Researcher: The target is a putative bacteriophage protein from Burkholderiales, possibly just one domain of it, and the binder is a 63-residue minibinder.

Target sequence: MSELVEISGQQYRIGRLDAKRQFHVARRLAPLLAGLGGALKGEAKGFAEMVSPIAEALAKMSDEDTDYVLDTCLLVVQRQSGQGWQSVMVKNGGLLFQDIDLPAMLQLTVAVIQQNLGSFFPAGPSPASTAAA

Starting design: SNEEKMNKQTIKLMYEVLEEVKKKFGKEAYDEVKKVFDKFKKKGNYKKLGILAQIVQPLVEIV

Structure prediction before any mutation:
């Protein structure tokens, strides 16, 4: 069930959020997902008008909610290290690999959200829930 | 500094996404989306700037 992701020459394994954490991540993302949902339904008259509600929702998100989503998602990410897999984050701290930059951290977070909370982003090779039975 | 490098990487991503917007939707869309990104950049909120760029990038592909 874990999805493998390659970022900057490193292999990552995307784990599963339990139901409680899925709920808390989803509720913190709800305004952002509402903005994205409107964009995908074609309510906007242009691309910039599609982006603006998403940006407004993101701007209103507290730093604490932003950090919760990032940290909670990264806690289920592992990196291939030598002969095994090592977590990229520990419960009480930040990232354990200093070469993980902001773009990589965000790509990993998106991968966790896509695998655990369905397809929030329409692009990509992940046909979510095709084998969900 | 590490933070300074991450901010530069985020700005680089921002402009890469903006160029994709320009190529697909034209200069007017580039300018309008840049105004949206610049609100975060001017406030120094590079974490949210990076998040927005990561959301917008796949939207360019599907629209």
């Amino acid at each position: 069930m874990s999805e493998l992701v390659e970022i900057s020459g490193q292999q990552y394994r995307i784990g599963r959020l339990d139901a409680k954490r899925q709920f808390h991540v989803a509720r913190r993302l709800a305004p952002l997902l509402a903005g994205l949902g409107g964009a995908l339904k074609g309510e906007a008259k242009g691309f910039a008008e599609m982006v603006s509600p998403i940006a407004e929702a993101l701007a209103k998100m507290s730093d604490e909610d932003t950090d919760y989503v990032l940290d909670t998602c990264l806690l289920v990410v592992q990196r291939q290290s030598g002969q095994g897999w090592q977590s990229v984050m520990v419960k009480n701290g930040g990232l354990l690999f200093q070469d993980i930059d902001l773009p990589a951290m965000l790509q990993l977070t998106v991968a966790v959200i896509q695998q655990n909370l369905g397809s929030f982003f329409p692009a990509g090779p992940s046909p979510a829930s095709t084998a969900a039975a | 500094s590490n933070e300074e490098k991450m901010n530069k990487q985020t700005i680089k991503l921002m402009y890469e996404v903006l160029e994709e917007v320009k190529k697909k939707f034209g200069k007017e869309a580039y300018d309008e989306v840049k105004k949206v990104f610049d609100k975060f950049k001017k406030k120094g909120n590079y974490k949210k700037l990076g998040i927005l760029a990561q959301i917008v990038q796949p939207l360019v592909e599907i629209v």

What is the site like?

Modeller: It is mostly helical and largely hydrophobic, including target residues L32, F47, V51, A55, L58, L70, L102 and L106, with acidic D63 and D67 nearby. The binder has three helices and meets it mainly with the third. Every structure and effect on binding here comes from computation, not experiment. Each design is compared with the parent sequence, meaning the best one so far.

Researcher: Could I51→N give the binder a tighter hold on the target?

Modeller: No, the predicted hold is far looser, and the substitution is dropped. Binder I51, in helix 3, rests against target L58 and L106. With asparagine, no reliable binding arrangement emerges, probably because a polar amide is costly to bury between leucines.

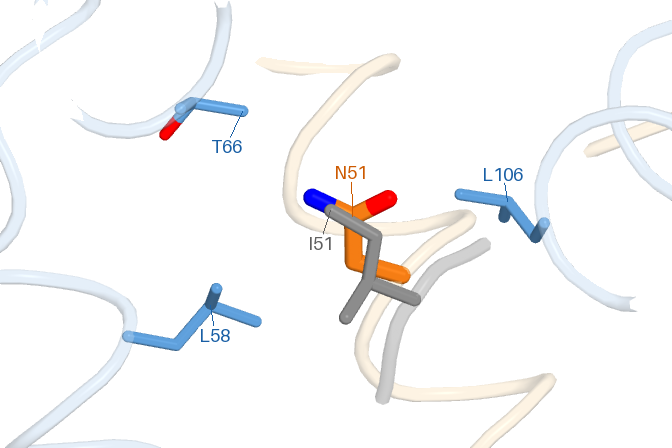
I51→N near target L58, T66 and L106, with the old side chain gray, the new one orange and target residues blue. Here and below, any dashes link polar atoms that lie close in one sampled model; the text counts only contacts that most of the models share.

Researcher: Do F40→K and I55→L together strengthen how the binder holds on?

Modeller: No, predicted binding gets far weaker, so neither is kept. Binder F40, in helix 2, covers target A55, L58 and A59, while binder I55, in helix 3, meets target L32 and I54. The altered binder cannot be placed with confidence. A charge on a hydrophobic patch is a plausible cause, but leucine's different branching could also matter.

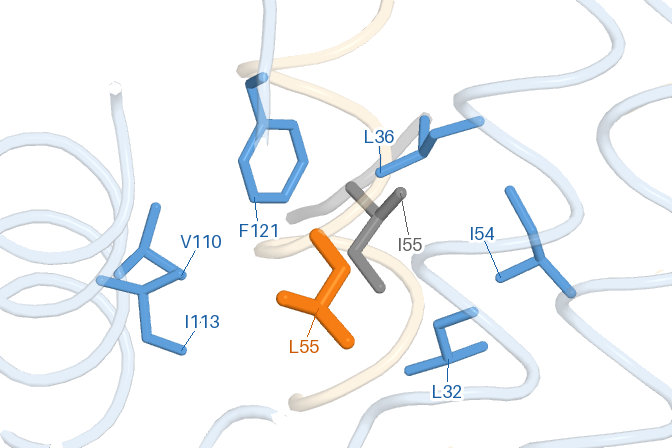
I55→L with target L32, L36, I54, V110, I113 and F121.

Researcher: What verdict would you give K5→R?

Modeller: Neutral; predicted binding is flat, and the parent sequence stays. Neither lysine nor arginine at this helix 1 position keeps a steady contact with the target. Binder L52 picks up target L58, with no evident benefit.

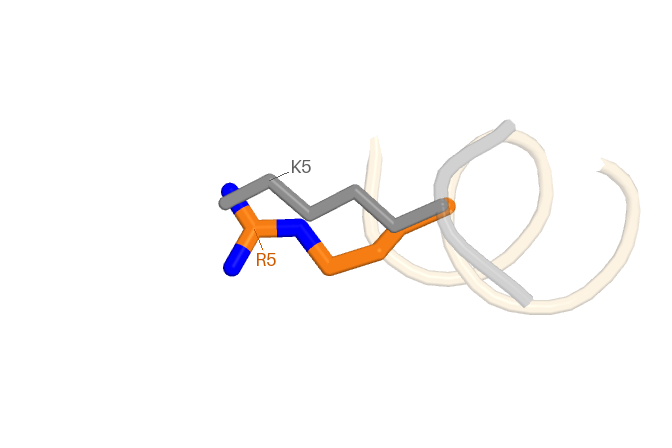
K5→R, with no target residue close enough to be drawn.

Researcher: If the binder carried K47→L and V63→Q, would its binding get stronger?

Modeller: Yes, it is predicted to, and this design becomes the parent sequence. Binder K47, in helix 3, forms a salt bridge with target D67 and touches L70. Leucine gives up the bridge but lies against target T66 and L70. At the binder's tail, glutamine keeps valine's contact with target M50 and adds F47, and binder L52 again reaches target L58. The added packing may outweigh the lost charge pair, though neither substitution can be credited alone.

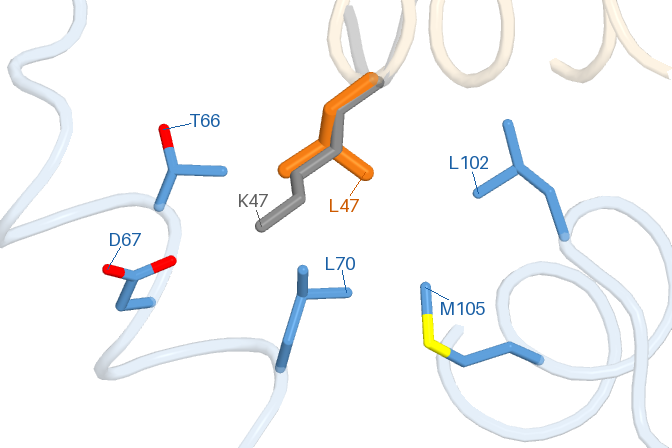
K47→L with target T66, D67, L70, L102 and M105.

Researcher: Determine whether binding rises after V21→I.

Modeller: No, it stays flat in the prediction, so valine remains. Both residues touch target F47 from binder helix 1, and the extra carbon finds no new partner.

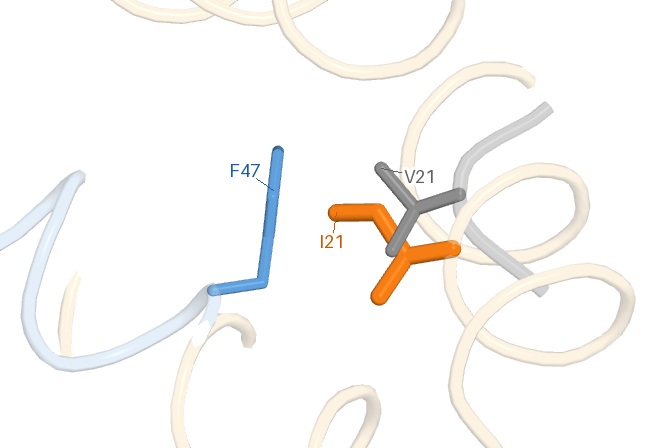
V21→I beside target F47.

Researcher: Could T10→R give the binder a tighter hold?

Modeller: No, the computed hold is looser, and threonine stays. Arginine keeps this helix 1 position's contact with target L102, but binder L47 loses target T66. The larger side chain may shift how the binder sits.

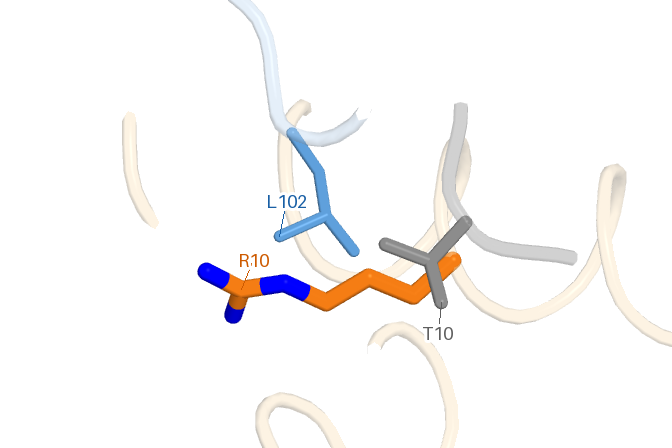
T10→R beside target L102.

Researcher: Does Q54→Y strengthen the binder's grip?

Modeller: Yes, it strengthens predicted binding, and tyrosine joins the parent sequence. Binder Q54, in helix 3, touches target P103 and L106 and hydrogen-bonds to the P103 backbone. Tyrosine loses that bond but keeps both neighbours, and binder L59 gains target L36. Aromatic rings often sit well against proline, which may more than repay the lost bond.

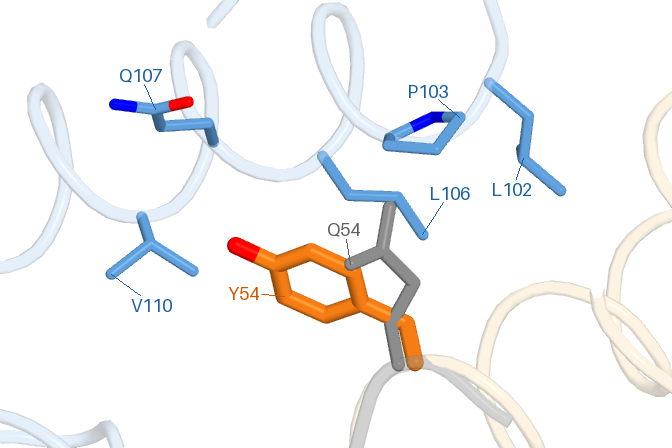
Q54→Y with target L102, P103, L106, Q107 and V110.

Researcher: What is your verdict on K48→I?

Modeller: Very unfavourable; predicted binding goes far down, so lysine stays. From helix 3, binder K48 lies along target L58, hydrogen-bonds to the backbone of L58, A59 and M61, and forms a salt bridge with D63. The lysine seems to cap the end of a target helix, where carbonyl oxygens need partners. Isoleucine cannot do that, and the model finds no dependable placement for the binder.

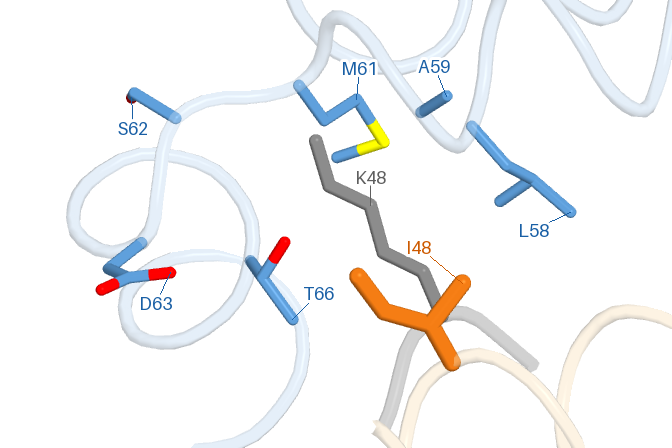
K48→I with target L58, A59, M61, S62, D63 and T66.

Researcher: If the binder carried F40→T, would it bind more strongly?

Modeller: No, it is expected to weaken instead, and the substitution is discarded. In this parent sequence, the helix 2 ring covers target A55 and A59, whereas threonine only grazes A55. Alanines offer little reach, so the binder probably has to supply the hydrophobic bulk.

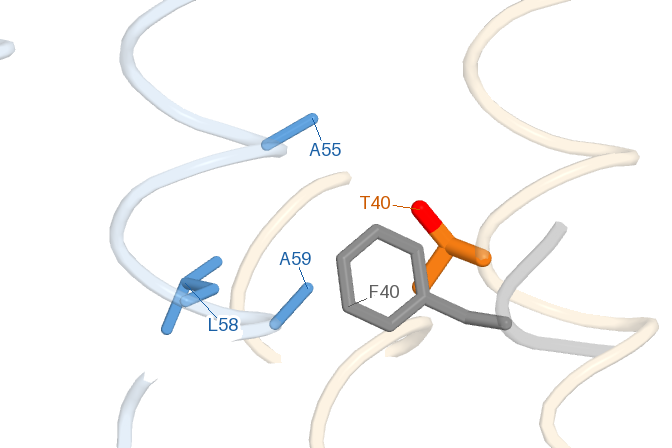
F40→T with target A55, L58 and A59.

Researcher: Determine whether binding rises after V36→I.

Modeller: Yes, it rises in the prediction, and this becomes the parent sequence. Binder V36, in helix 2, only brushes target V51, S52 and A55. Isoleucine settles properly against V51 and S52, suggesting that its extra carbon fills a small gap.

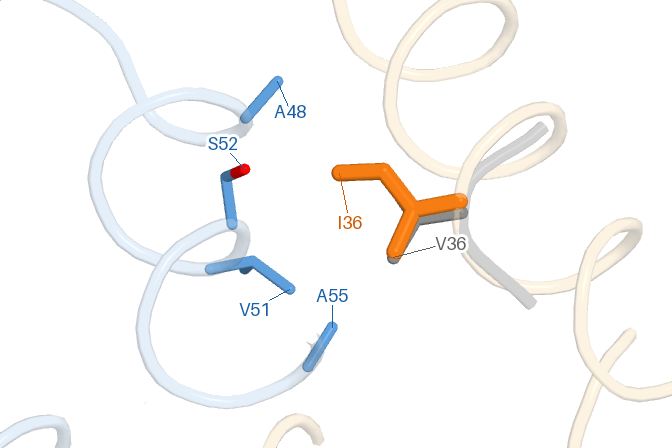
V36→I with target A48, V51, S52 and A55.

Researcher: Could Y54→M tighten the hold?

Modeller: No, the modelled hold is looser, so tyrosine remains. Methionine touches the same target residues from helix 3, P103 and L106. Its flexible chain may cover them less well than a flat, rigid ring.

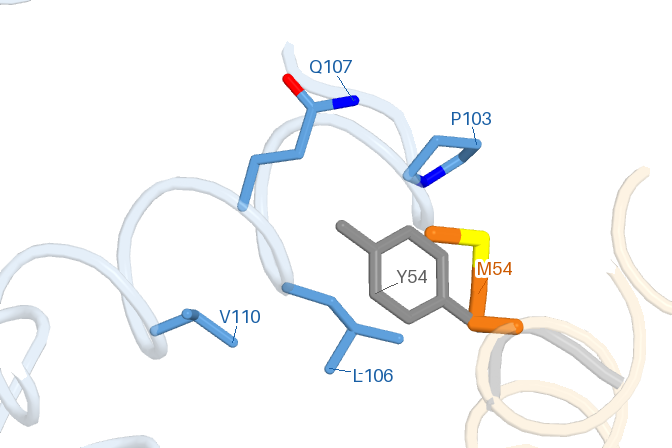
Y54→M with target P103, L106, Q107 and V110.

Researcher: Does Y54→L strengthen binding?

Modeller: No, predicted binding gets weaker, and the parent sequence is unchanged. Leucine also retains target P103 and L106, so contacts alone do not explain the loss. With glutamine, methionine and leucine all behind tyrosine, I infer that the ring matters more than simple hydrophobicity.

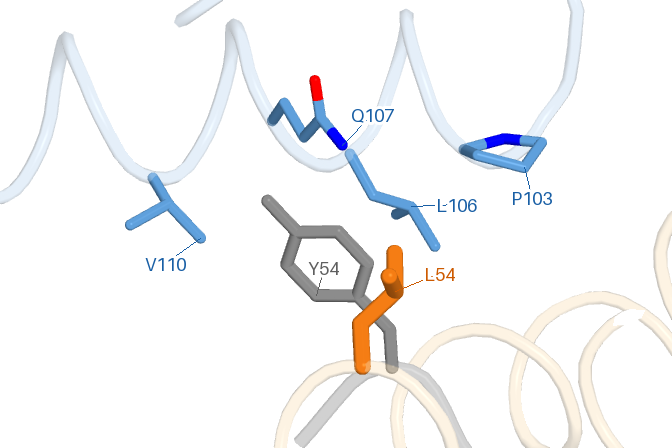
Y54→L with target P103, L106, Q107 and V110.

Researcher: What verdict would you give T10→I?

Modeller: Unfavourable; computed binding goes down, and threonine is retained. Isoleucine still meets target L102 from helix 1, so the contacts offer no clear cause. Since arginine also loses here, the position may prefer threonine's small size or its hydroxyl.

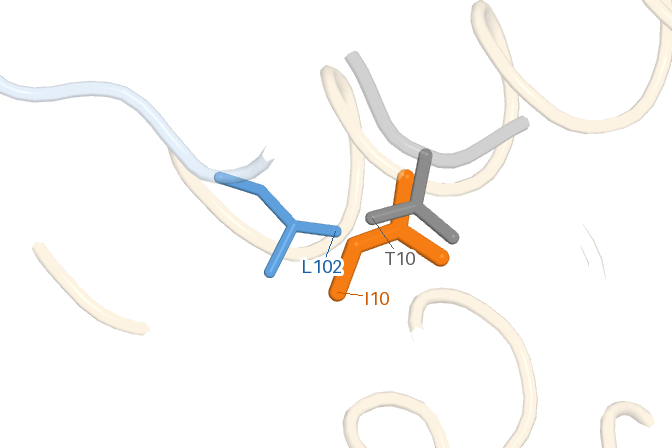
T10→I beside target L102.

Researcher: If the present parent sequence carried K5→R, would binding get stronger?

Modeller: No, predicted binding would stay about the same, so lysine is kept. This time arginine reaches from helix 1 to hydrogen-bond with the backbone of target Q98, where lysine has no lasting partner. An exposed bond like this competes with water, which may be why it adds so little.

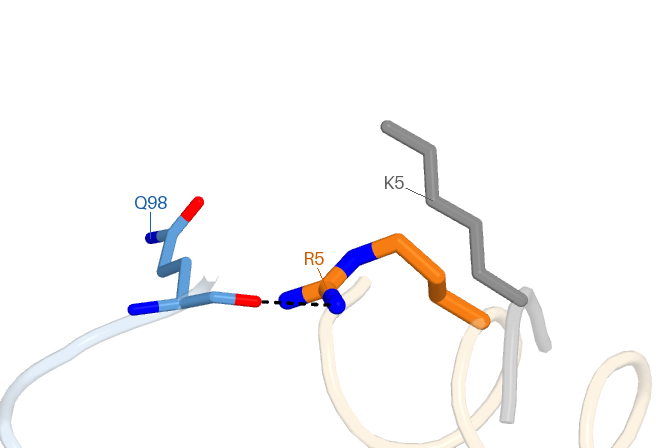
K5→R beside target Q98.

Researcher: Determine whether binding rises after L52→F.

Modeller: No, it stays flat in the model, and leucine remains. Binder L52, in helix 3, touches target A55, and phenylalanine adds V51 and I54. However, binder I36 loses target V51, so the ring may just be taking over a neighbour's work.

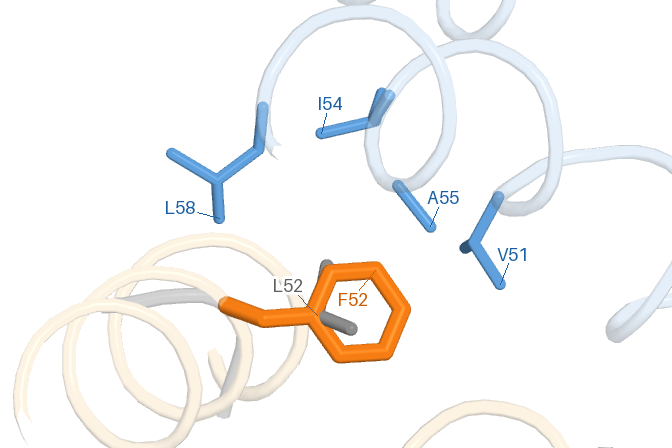
L52→F with target V51, I54, A55 and L58.

Researcher: Could M6→G give a tighter hold?

Modeller: No, the expected hold is looser, so methionine stays. Binder M6, in helix 1, lightly skims target I100, D101 and L102, and glycine makes no steady contact. Those faint touches may count, or glycine's flexibility may unsettle the helix.

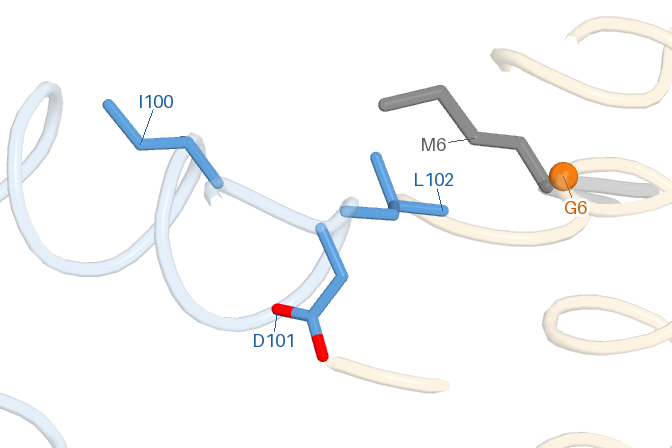
M6→G with target I100, D101 and L102.

Researcher: Does V60→Y strengthen the binder's hold?

Modeller: No, binding is predicted to get weaker, and valine is kept. Both residues meet target F47 from late in helix 3, but with tyrosine, binder Q63 loses its own contact with that ring. The added bulk probably crowds an already well-surrounded residue.

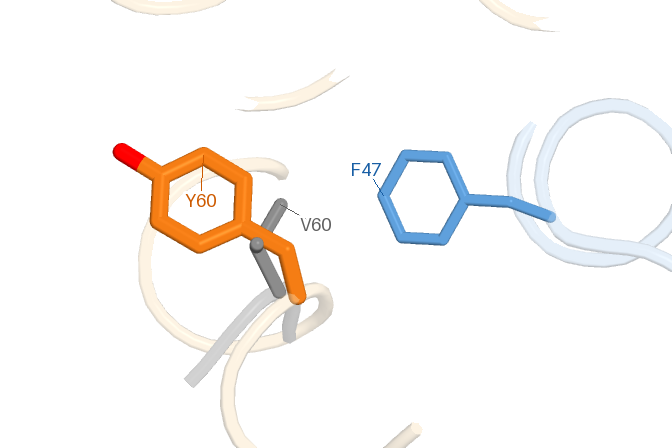
V60→Y beside target F47.

Researcher: What verdict would you give G50→I together with I51→F?

Modeller: Strongly unfavourable; predicted binding goes far down, and both are dropped. In helix 3, binder G50 is only just in reach of target L102 and L106, while isoleucine presses against both and P103. Binder M6 also gains firmer contact with target L102. Yet phenylalanine at binder position 51 keeps target L58 and loses L106. Two enlarged neighbours may overfill the space, though their effects cannot be separated.

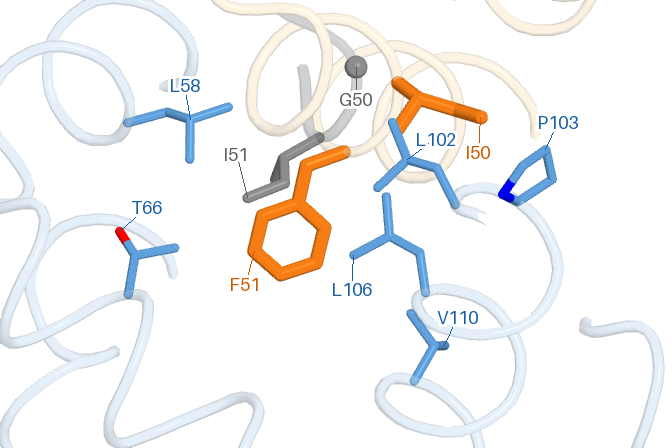
G50→I and I51→F with target L58, T66, L102, P103, L106 and V110.

Researcher: If the binder carried V33→A, would its binding get stronger?

Modeller: No, it would weaken according to the prediction, so valine stays. Binder V33, in helix 2, sits against target F47 and A48, and alanine holds neither. Binder L59 and Q63 also lose target F47, suggesting that valine helps position that ring for the others.

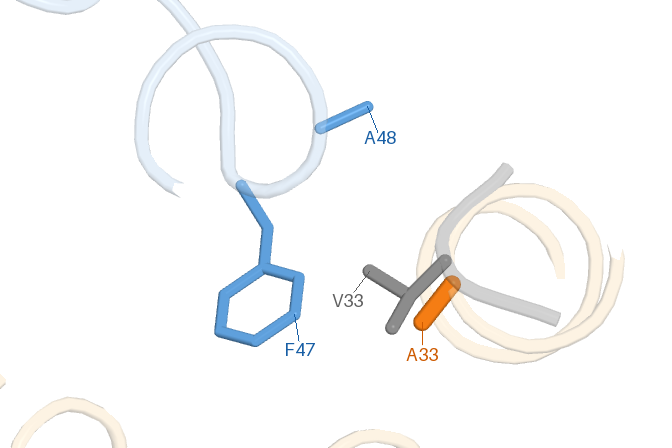
V33→A with target F47 and A48.

Researcher: Which design is best overall?

Modeller: The one carrying V36→I, K47→L, Q54→Y and V63→Q. Its predicted binding is far better than the starting design's, and its interface is modelled with confidence.

Final sequence: SNEEKMNKQTIKLMYEVLEEVKKKFGKEAYDEVKKIFDKFKKKGNYLKLGILAYIVQPLVEIQ

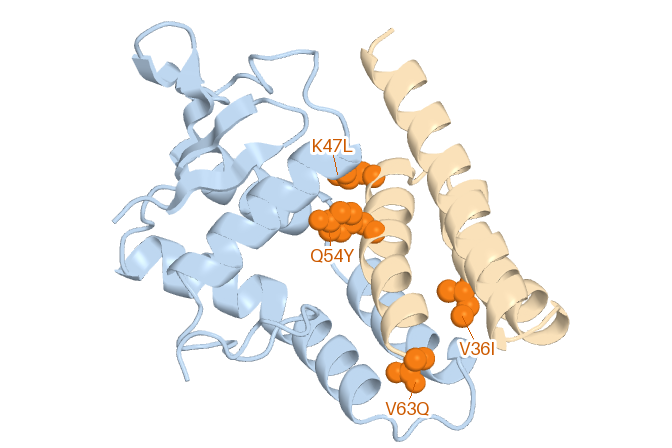
The whole final complex, with the target pale blue, the binder pale orange and the side chains that differ from the start as orange spheres.

Researcher: What does this target want from a binder?

Modeller: The predictions favour a closely fitted hydrophobic face with a well-placed positive charge. That charge is binder K48, which meets the backbone of target L58, A59 and M61. Beside it, they favour isoleucine at binder position 51 against target L58 and L106, an aromatic ring at 54 over target P103, phenylalanine at 40 over the target's alanines, and isoleucine at 36 against target V51 and S52. Binder V21, F25, V33, V56, L59 and V60 surround target F47, with valine preferred to alanine at 33 and to tyrosine at 60. Binder L47 and Q63 are favoured as a pair.

The predictions argue against polar residues at binder positions 40 and 51, removing the lysine at 48, glycine at 6, larger side chains at 10, and enlarging 50 and 51 together. Extra size appears to help where it fills a gap, but not where it displaces a neighbour's contact.